# Fitting a helical minibinder to a transcriptional regulator

The surface that the binder covers is a patch of helix and loop on a DNA-binding transcriptional regulator. Small nonpolar side chains lie there among charged and polar ones.

Target sequence: MGDYAKALGGKLRAIRQQQGLSLHGVEQKSGGRWKAVVVGSYERGDRAVTVQKLAELADFYGVPVAELLPEGRVPSGAEPATKVVINLERLQQLPAEKVGPLARYAATIQSQRGDYNGKVLSIRTEDLRSLAIIYDMTPGELTEQLIDWGVLPPEARPAREE

Starting binder, 71 residues: SREEYIEDFKLLRKYLKKILEKDPNDEKAKELLEIVELYLKKYENGEESPEASKIINEAIKFIEEVDERNQ

Computed backbone of the complex, before any changes:
Amino acid sequence: MGDYAKALGGKLRAIRQQQGLSLHGVEQKSGGRWKAVVVGSYERGDRAVTVQKLAELADFYGVPVAELLPEGRVPSGAEPATKVVINLERLQQLPAEKVGPLARYAATIQSQRGDYNGKVLSIRTEDLRSLAIIYDMTPGELTEQLIDWGVLPPEARPAREE
Amino acid sequence: SREEYIEDFKLLRKYLKKILEKDPNDEKAKELLEIVELYLKKYENGEESPEASKIINEAIKFIEEVDERNQ
């Protein structure tokens, strides 16, 4: 058990939850291929996921294997843009129970700037980090969630070496 | 968390009991069930053990081996 296994487990949990599946739901949908206790153990980092199992899980969830990998080493010179543009119109279309903290945070920034345009809001990377704390996520996890909700464009994802 | 381990031990108990229903003479299943029930009781009583993850992994490995046998 190590930090990598826990980070990969966190990715697995995020993808399952993003698809609205409980652990029992995964077991049922997979026809017993993925037992709830096995997936739960992977998600906690208590059981290492082999490369073969990771590929099978990626296929089951219908995502690229890269979505399940934790953040790797980042080149020190690859700084992303310091601003991220939030789509406020899309944000208002989402369920309040999911986006409430983001909406309150955005309103606070708008008030501080006196900007009530209502279409977009530019925030800094540090603001995203603060929101991640509120959502109990890493900044990368929050960024992916916001992209999935249509609140951020895919370009907001931090650059990775290729 | 403690709650996730409790749920895992409950699931493992269920799977091991199913194995014993089909093969009551499976001595490894009996041993694992006793251990799983012991740890479930410990965790329900507010205790924790660094061995919990190892026990869960051993029980999972056994259950997977039984599933492969029955394929």

The target's helices supply R13, H24, E27, A36, V37, V38, S41 and R44 to the patch, and its loops add K35, D46 and R47. All structures and effects on binding described here are computed predictions, not measurements.

Each variant makes one substitution in the reference, the best binder so far, and the substitution is carried forward only if predicted binding improves. The first reference is the starting design, which cannot be placed reliably on the target.

## 1. E64W

Binder E64, in helix 3, has no assignable partner in the starting design. If E64W were made, binding would probably be compromised. The variant also lacks a dependable pose, so contacts cannot explain the cost of trading a carboxylate for a large aromatic group.

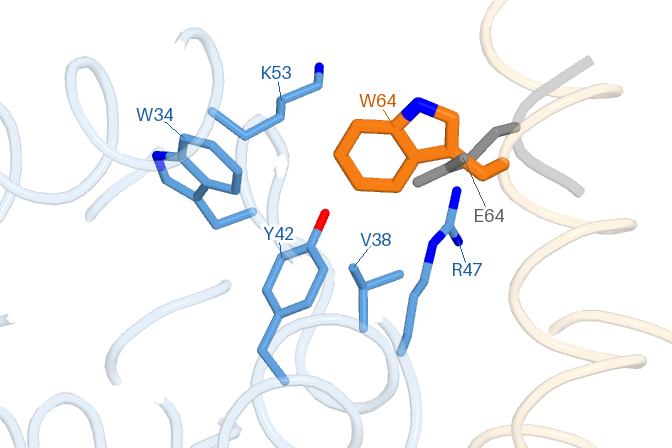
E64W is shown with target W34, V38, Y42, R47 and K53, with the old side chain gray, the new one orange and the target's residues blue. The close-ups each come from a single predicted structure, whose polar contacts are dashed; the text goes by what most predictions agree on, which may be fewer bonds.

## 2. E4W

Binder E4 lies near the start of helix 1, its contacts undetermined. Swapping in tryptophan is predicted to give a weaker binder. No clear binding mode emerges, which leaves open whether the lost charge or the added bulk matters more.

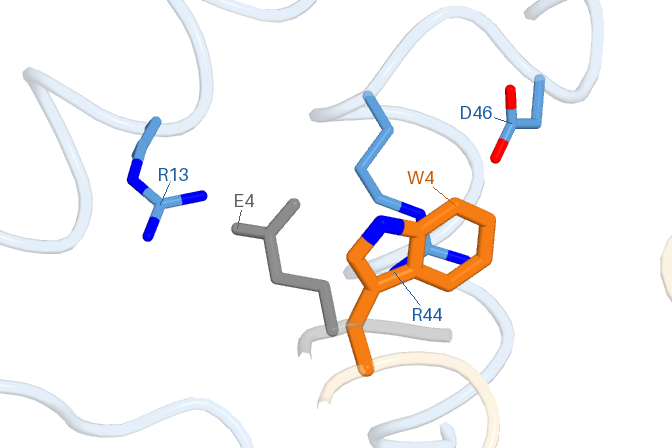
E4W is shown with target R13, R44 and D46.

## 3. K61F

K61F replaces a helix 3 lysine, whose partners are unknown, with phenylalanine. This variant is computed to bind more weakly than the reference. Its placement remains uncertain, and no particular contact accounts for the decline.

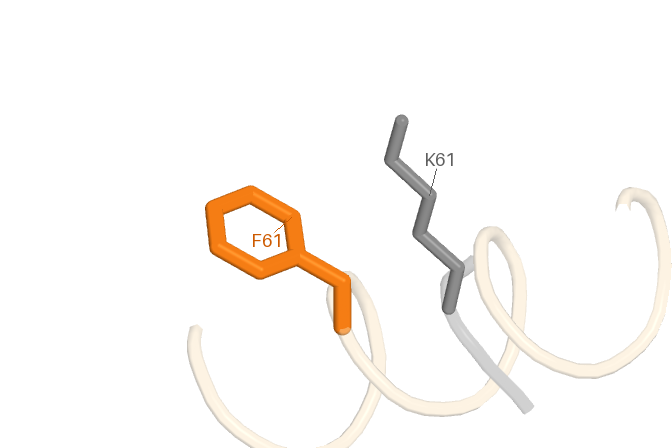
K61F is shown with no target residue close enough to be drawn.

## 4. D67M

Binder D67, late in helix 3, has no established contact. D67M is expected to weaken binding. A short acid becomes a flexible nonpolar chain, but without a trustworthy pose the effect has no structural explanation.

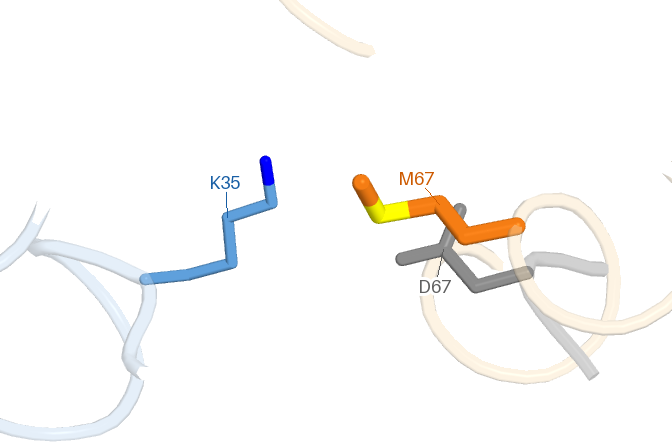
D67M is shown with target K35.

## 5. E4D

E4D keeps the charge of binder E4, whose contacts are still undefined, and shortens it by a methylene group. As a variant of the reference, it is a weaker predicted binder. The pose stays unresolved, although the result suggests that negative charge alone is not enough here.

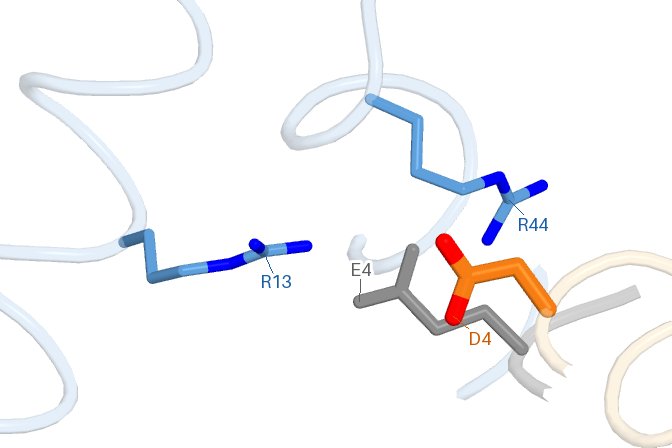
E4D is shown with target R13 and R44.

## 6. N57Q

N57Q lengthens an amide side chain in helix 3 that has no assigned partner. Relative to the reference, predicted binding is about unchanged. The variant has no reliable pose in which to examine the longer amide, and the starting design remains the reference.

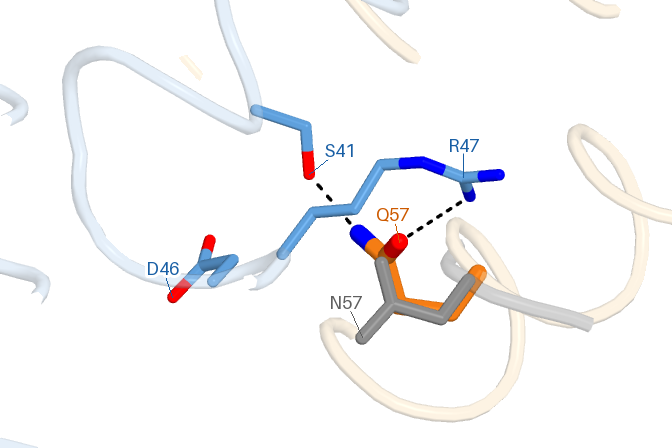
N57Q is shown with target S41, D46 and R47.

## 7. Y15T

Binder Y15 sits in helix 1, and what it touches is uncertain. If it were replaced by threonine, binding would probably suffer. No contacts can be assigned afterward either. Threonine offers less surface and is a poor helix former, and either property might contribute.

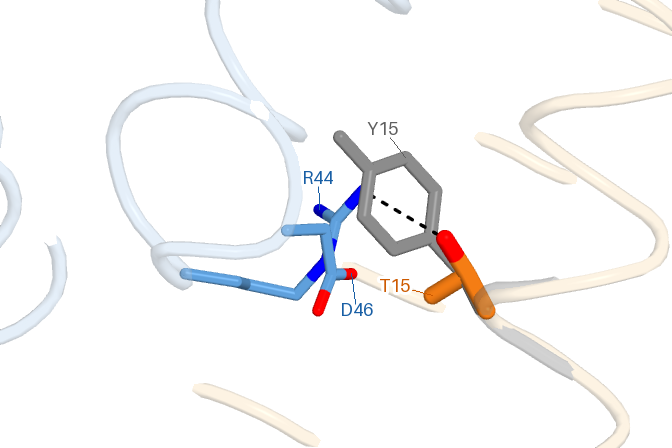
Y15T is shown with target R44 and D46, with the old binder laid onto the new pose.

## 8. D8S

Binder D8 is a helix 1 acid with no defined partner. Swapping in serine is predicted to make a stronger binder, and D8S joins the reference.

The complex now has a credible pose, in which S8 only grazes target V37 and R44. With so little direct contact, the gain may come from removing aspartate, whose charge would be costly to shield from water beside a valine.

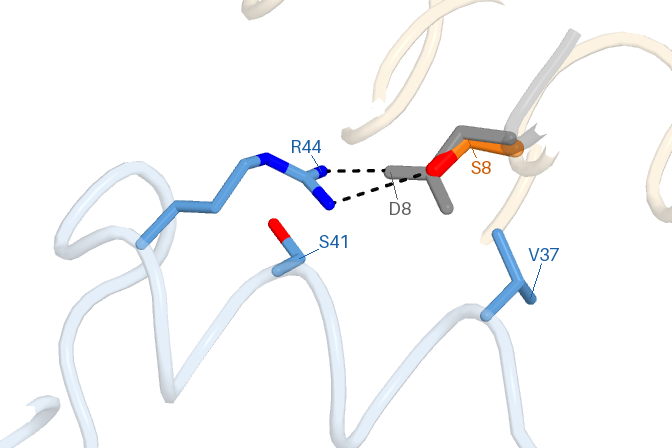
D8S is shown with target V37, S41 and R44.

## 9. S53D

Binder S53, in helix 3, rests against target D46. The S53D variant is computed to bind far more weakly than the reference. It can no longer be placed with confidence, plausibly because the new carboxylate and that of target D46 repel each other.

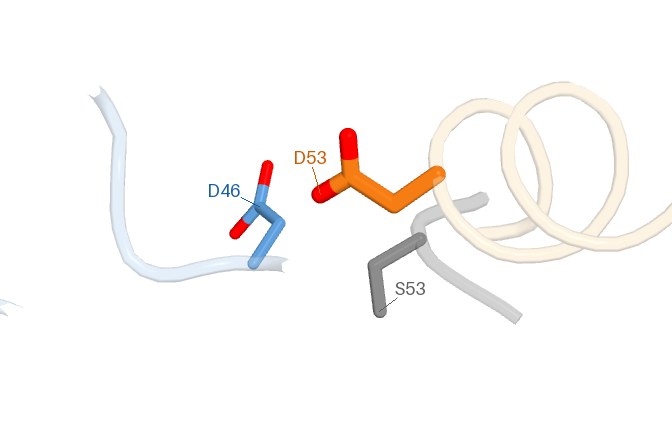
S53D is shown with target D46.

## 10. D67S

In the current reference, binder D67 forms a salt bridge with target K35. D67S is expected to weaken binding greatly. The pose becomes uncertain, which suggests that the charge pair helps locate the end of helix 3. Neither serine nor the methionine tried earlier can supply that charge.

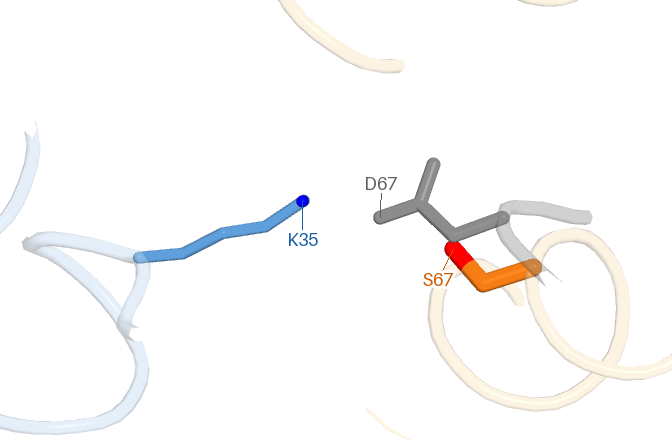
D67S is shown with target K35.

## 11. E7Y

Binder E7, in helix 1, makes no lasting contact with the target. As a variant of the reference, E7Y is a stronger predicted binder, and it is retained alongside D8S. The tyrosine lies against target L23, so the likely benefit is nonpolar packing at a previously unengaged position.

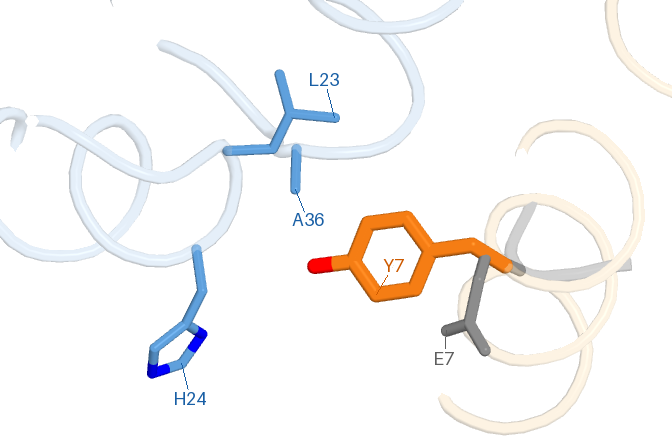
E7Y is shown with target L23, H24 and A36.

## 12. L11M

Binder L11, a turn farther along helix 1, packs against target A36 and V37. With L11M, predicted binding deteriorates sharply relative to the reference.

Methionine merely brushes target E27 and V37, and a new contact between binder Y7 and target A36 does not compensate. The flexible, unbranched chain probably covers this small nonpolar surface less well than leucine does.

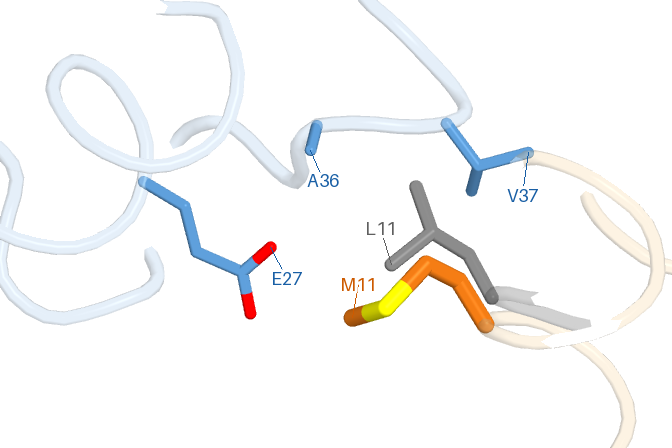
L11M is shown with target E27, A36 and V37.

## 13. Y7Q

Binder Y7 leans on target L23 in the reference. If Y7Q were made, binding would probably be severely compromised. Glutamine finds no steady partner, much like the original glutamate. Since glutamine is neutral, tyrosine's advantage appears to come from its ring rather than simply from the removal of a charge.

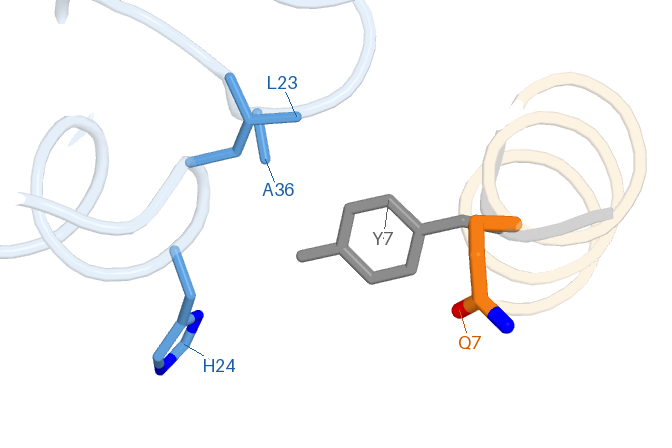
Y7Q is shown with target L23, H24 and A36.

## 14. K61E

Binder K61 makes only glancing contact with target R47. Swapping in glutamate is predicted to strengthen binding, and K61E is carried forward with D8S and E7Y. The new E61 forms a salt bridge with target R47, so reversing the charge likely turns an unfavorable pairing of cations into an attraction.

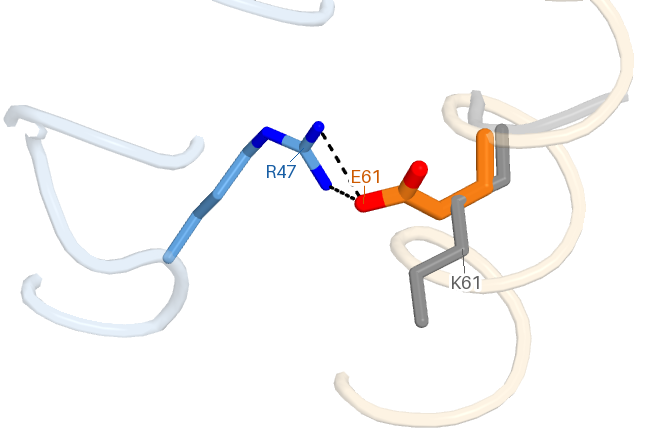
K61E is shown with target R47.

## 15. L11Y

L11Y puts tyrosine in place of the leucine that covers target A36 and V37. This variant is computed to bind more strongly than the reference and replaces it.

Y11 keeps that packing, extends it to target E27 and forms a hydrogen bond with the same glutamate. Its neighbors adjust: binder Y7 moves from target L23 to A36, and binder Y15 loses its own hydrogen bond to target E27. A rigid ring with a polar tip seems to suit this boundary between nonpolar and acidic surface.

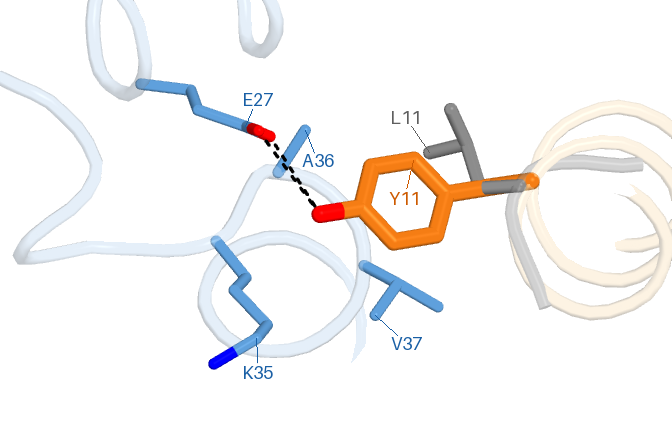
L11Y is shown with target E27, K35, A36 and V37.

## 16. Y11F

Binder Y11 contacts target E27, A36 and V37, and Y11F keeps its ring while removing its hydroxyl. The substitution is expected to weaken binding greatly. No dependable pose remains. Because only the hydroxyl differs, the hydrogen bond to target E27 is probably central to seating the ring.

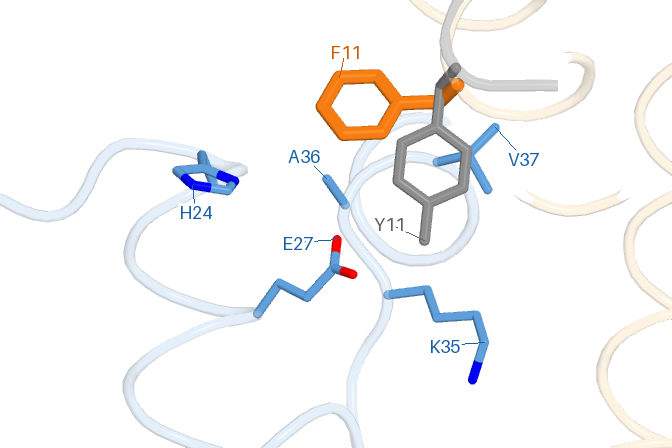
Y11F is shown with target H24, E27, K35, A36 and V37.

## 17. E61I

Binder E61 pairs with target R47 in a salt bridge. As a variant of the reference, E61I is a weaker predicted binder. Isoleucine scarcely reaches the arginine, and neighboring binder I60 loses its packing against it. The charge pair may therefore also hold target R47 where I60 can meet it.

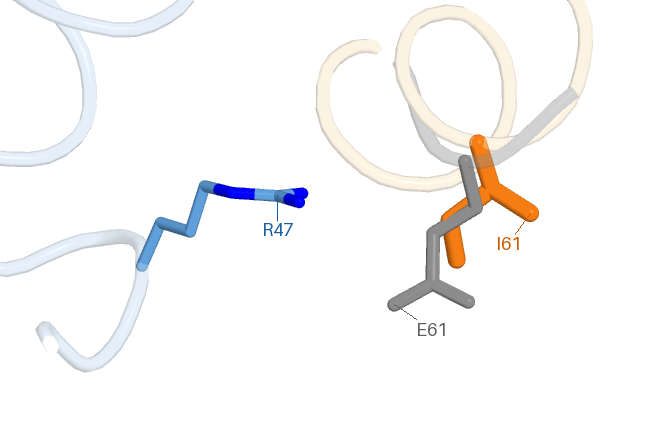
E61I is shown with target R47.

## 18. Y5R

Binder Y5, in helix 1, lies against target R44 and forms a hydrogen bond with target D46. With Y5R, predicted binding declines relative to the reference, so tyrosine stays.

The arginine makes a salt bridge with target D46, and binder S53 gains a hydrogen bond to the same residue. However, R5 also brings positive charge close to target R44. That repulsion and the lost ring packing probably outweigh the new bonds.

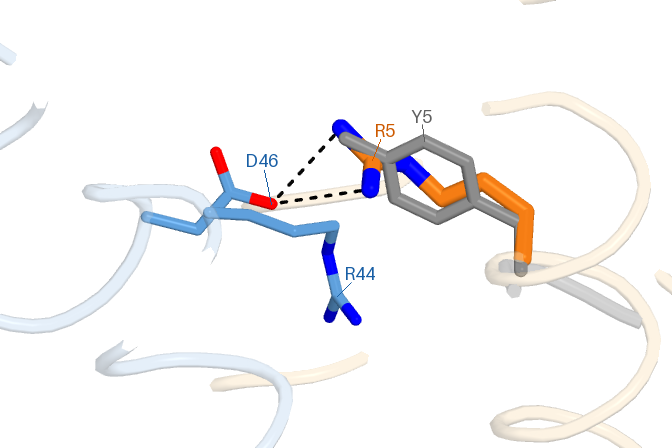
Y5R is shown with target R44 and D46.

## What the target asks of a binder

The best design overall combines E7Y, D8S, L11Y and K61E. It is predicted to bind far better than the starting design, and its interface is modelled with confidence.

Final binder: SREEYIYSFKYLRKYLKKILEKDPNDEKAKELLEIVELYLKKYENGEESPEASKIINEAIEFIEEVDERNQ

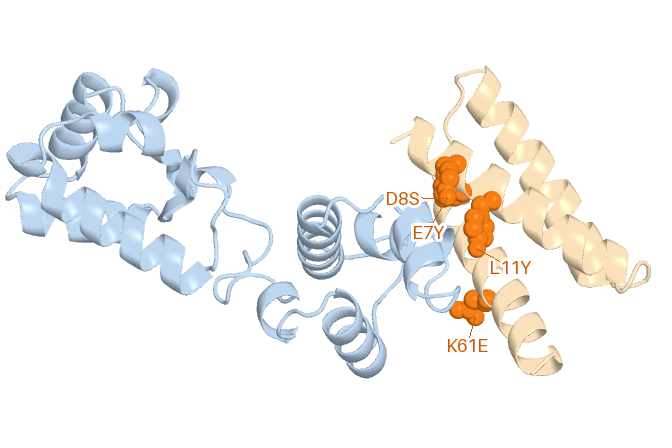
The whole final complex is shown with the target pale blue, the binder pale orange and the side chains that differ from the start as orange spheres.

The predictions favor aromatic and nonpolar side chains along helix 1. Binder Y7 covers target A36, while Y11 spans target A36 and V37 and offers its hydroxyl to target E27. Binder L12 and Y15 rest on target V37 and K35, respectively. Near the start of the helix, binder E4 pairs with target R13 and lies against target R44, and binder Y5 engages both target R44 and D46. At position 8, a small neutral serine is preferred to aspartate.

Along helix 3, the predictions favor acids facing the target's basic loop residues: binder E61 and E64 for target R47, and binder D67 for target K35. Among these salt bridges, binder I60 packs against target V37, V38 and R47, and binder I63 against target K35, although these isoleucines, like L12, are untested by substitution. Binder N57 forms a hydrogen bond with the backbone of target D46, and glutamine fares about as well in its place. Binder S53 provides a small, uncharged neighbor for the same target aspartate.

The predictions disfavor like charges across the interface, such as an acid at binder position 53 or a base at 5 or 61. They also disfavor giving up the ring at 7, the hydroxyl at 11 or the acid at 61 or 67. Hydrophobicity alone is a poor guide, since methionine and phenylalanine at 11 both sharply reduce predicted binding. The favored binder covers the target's alanine and valines closely and meets the surrounding charges with complementary groups.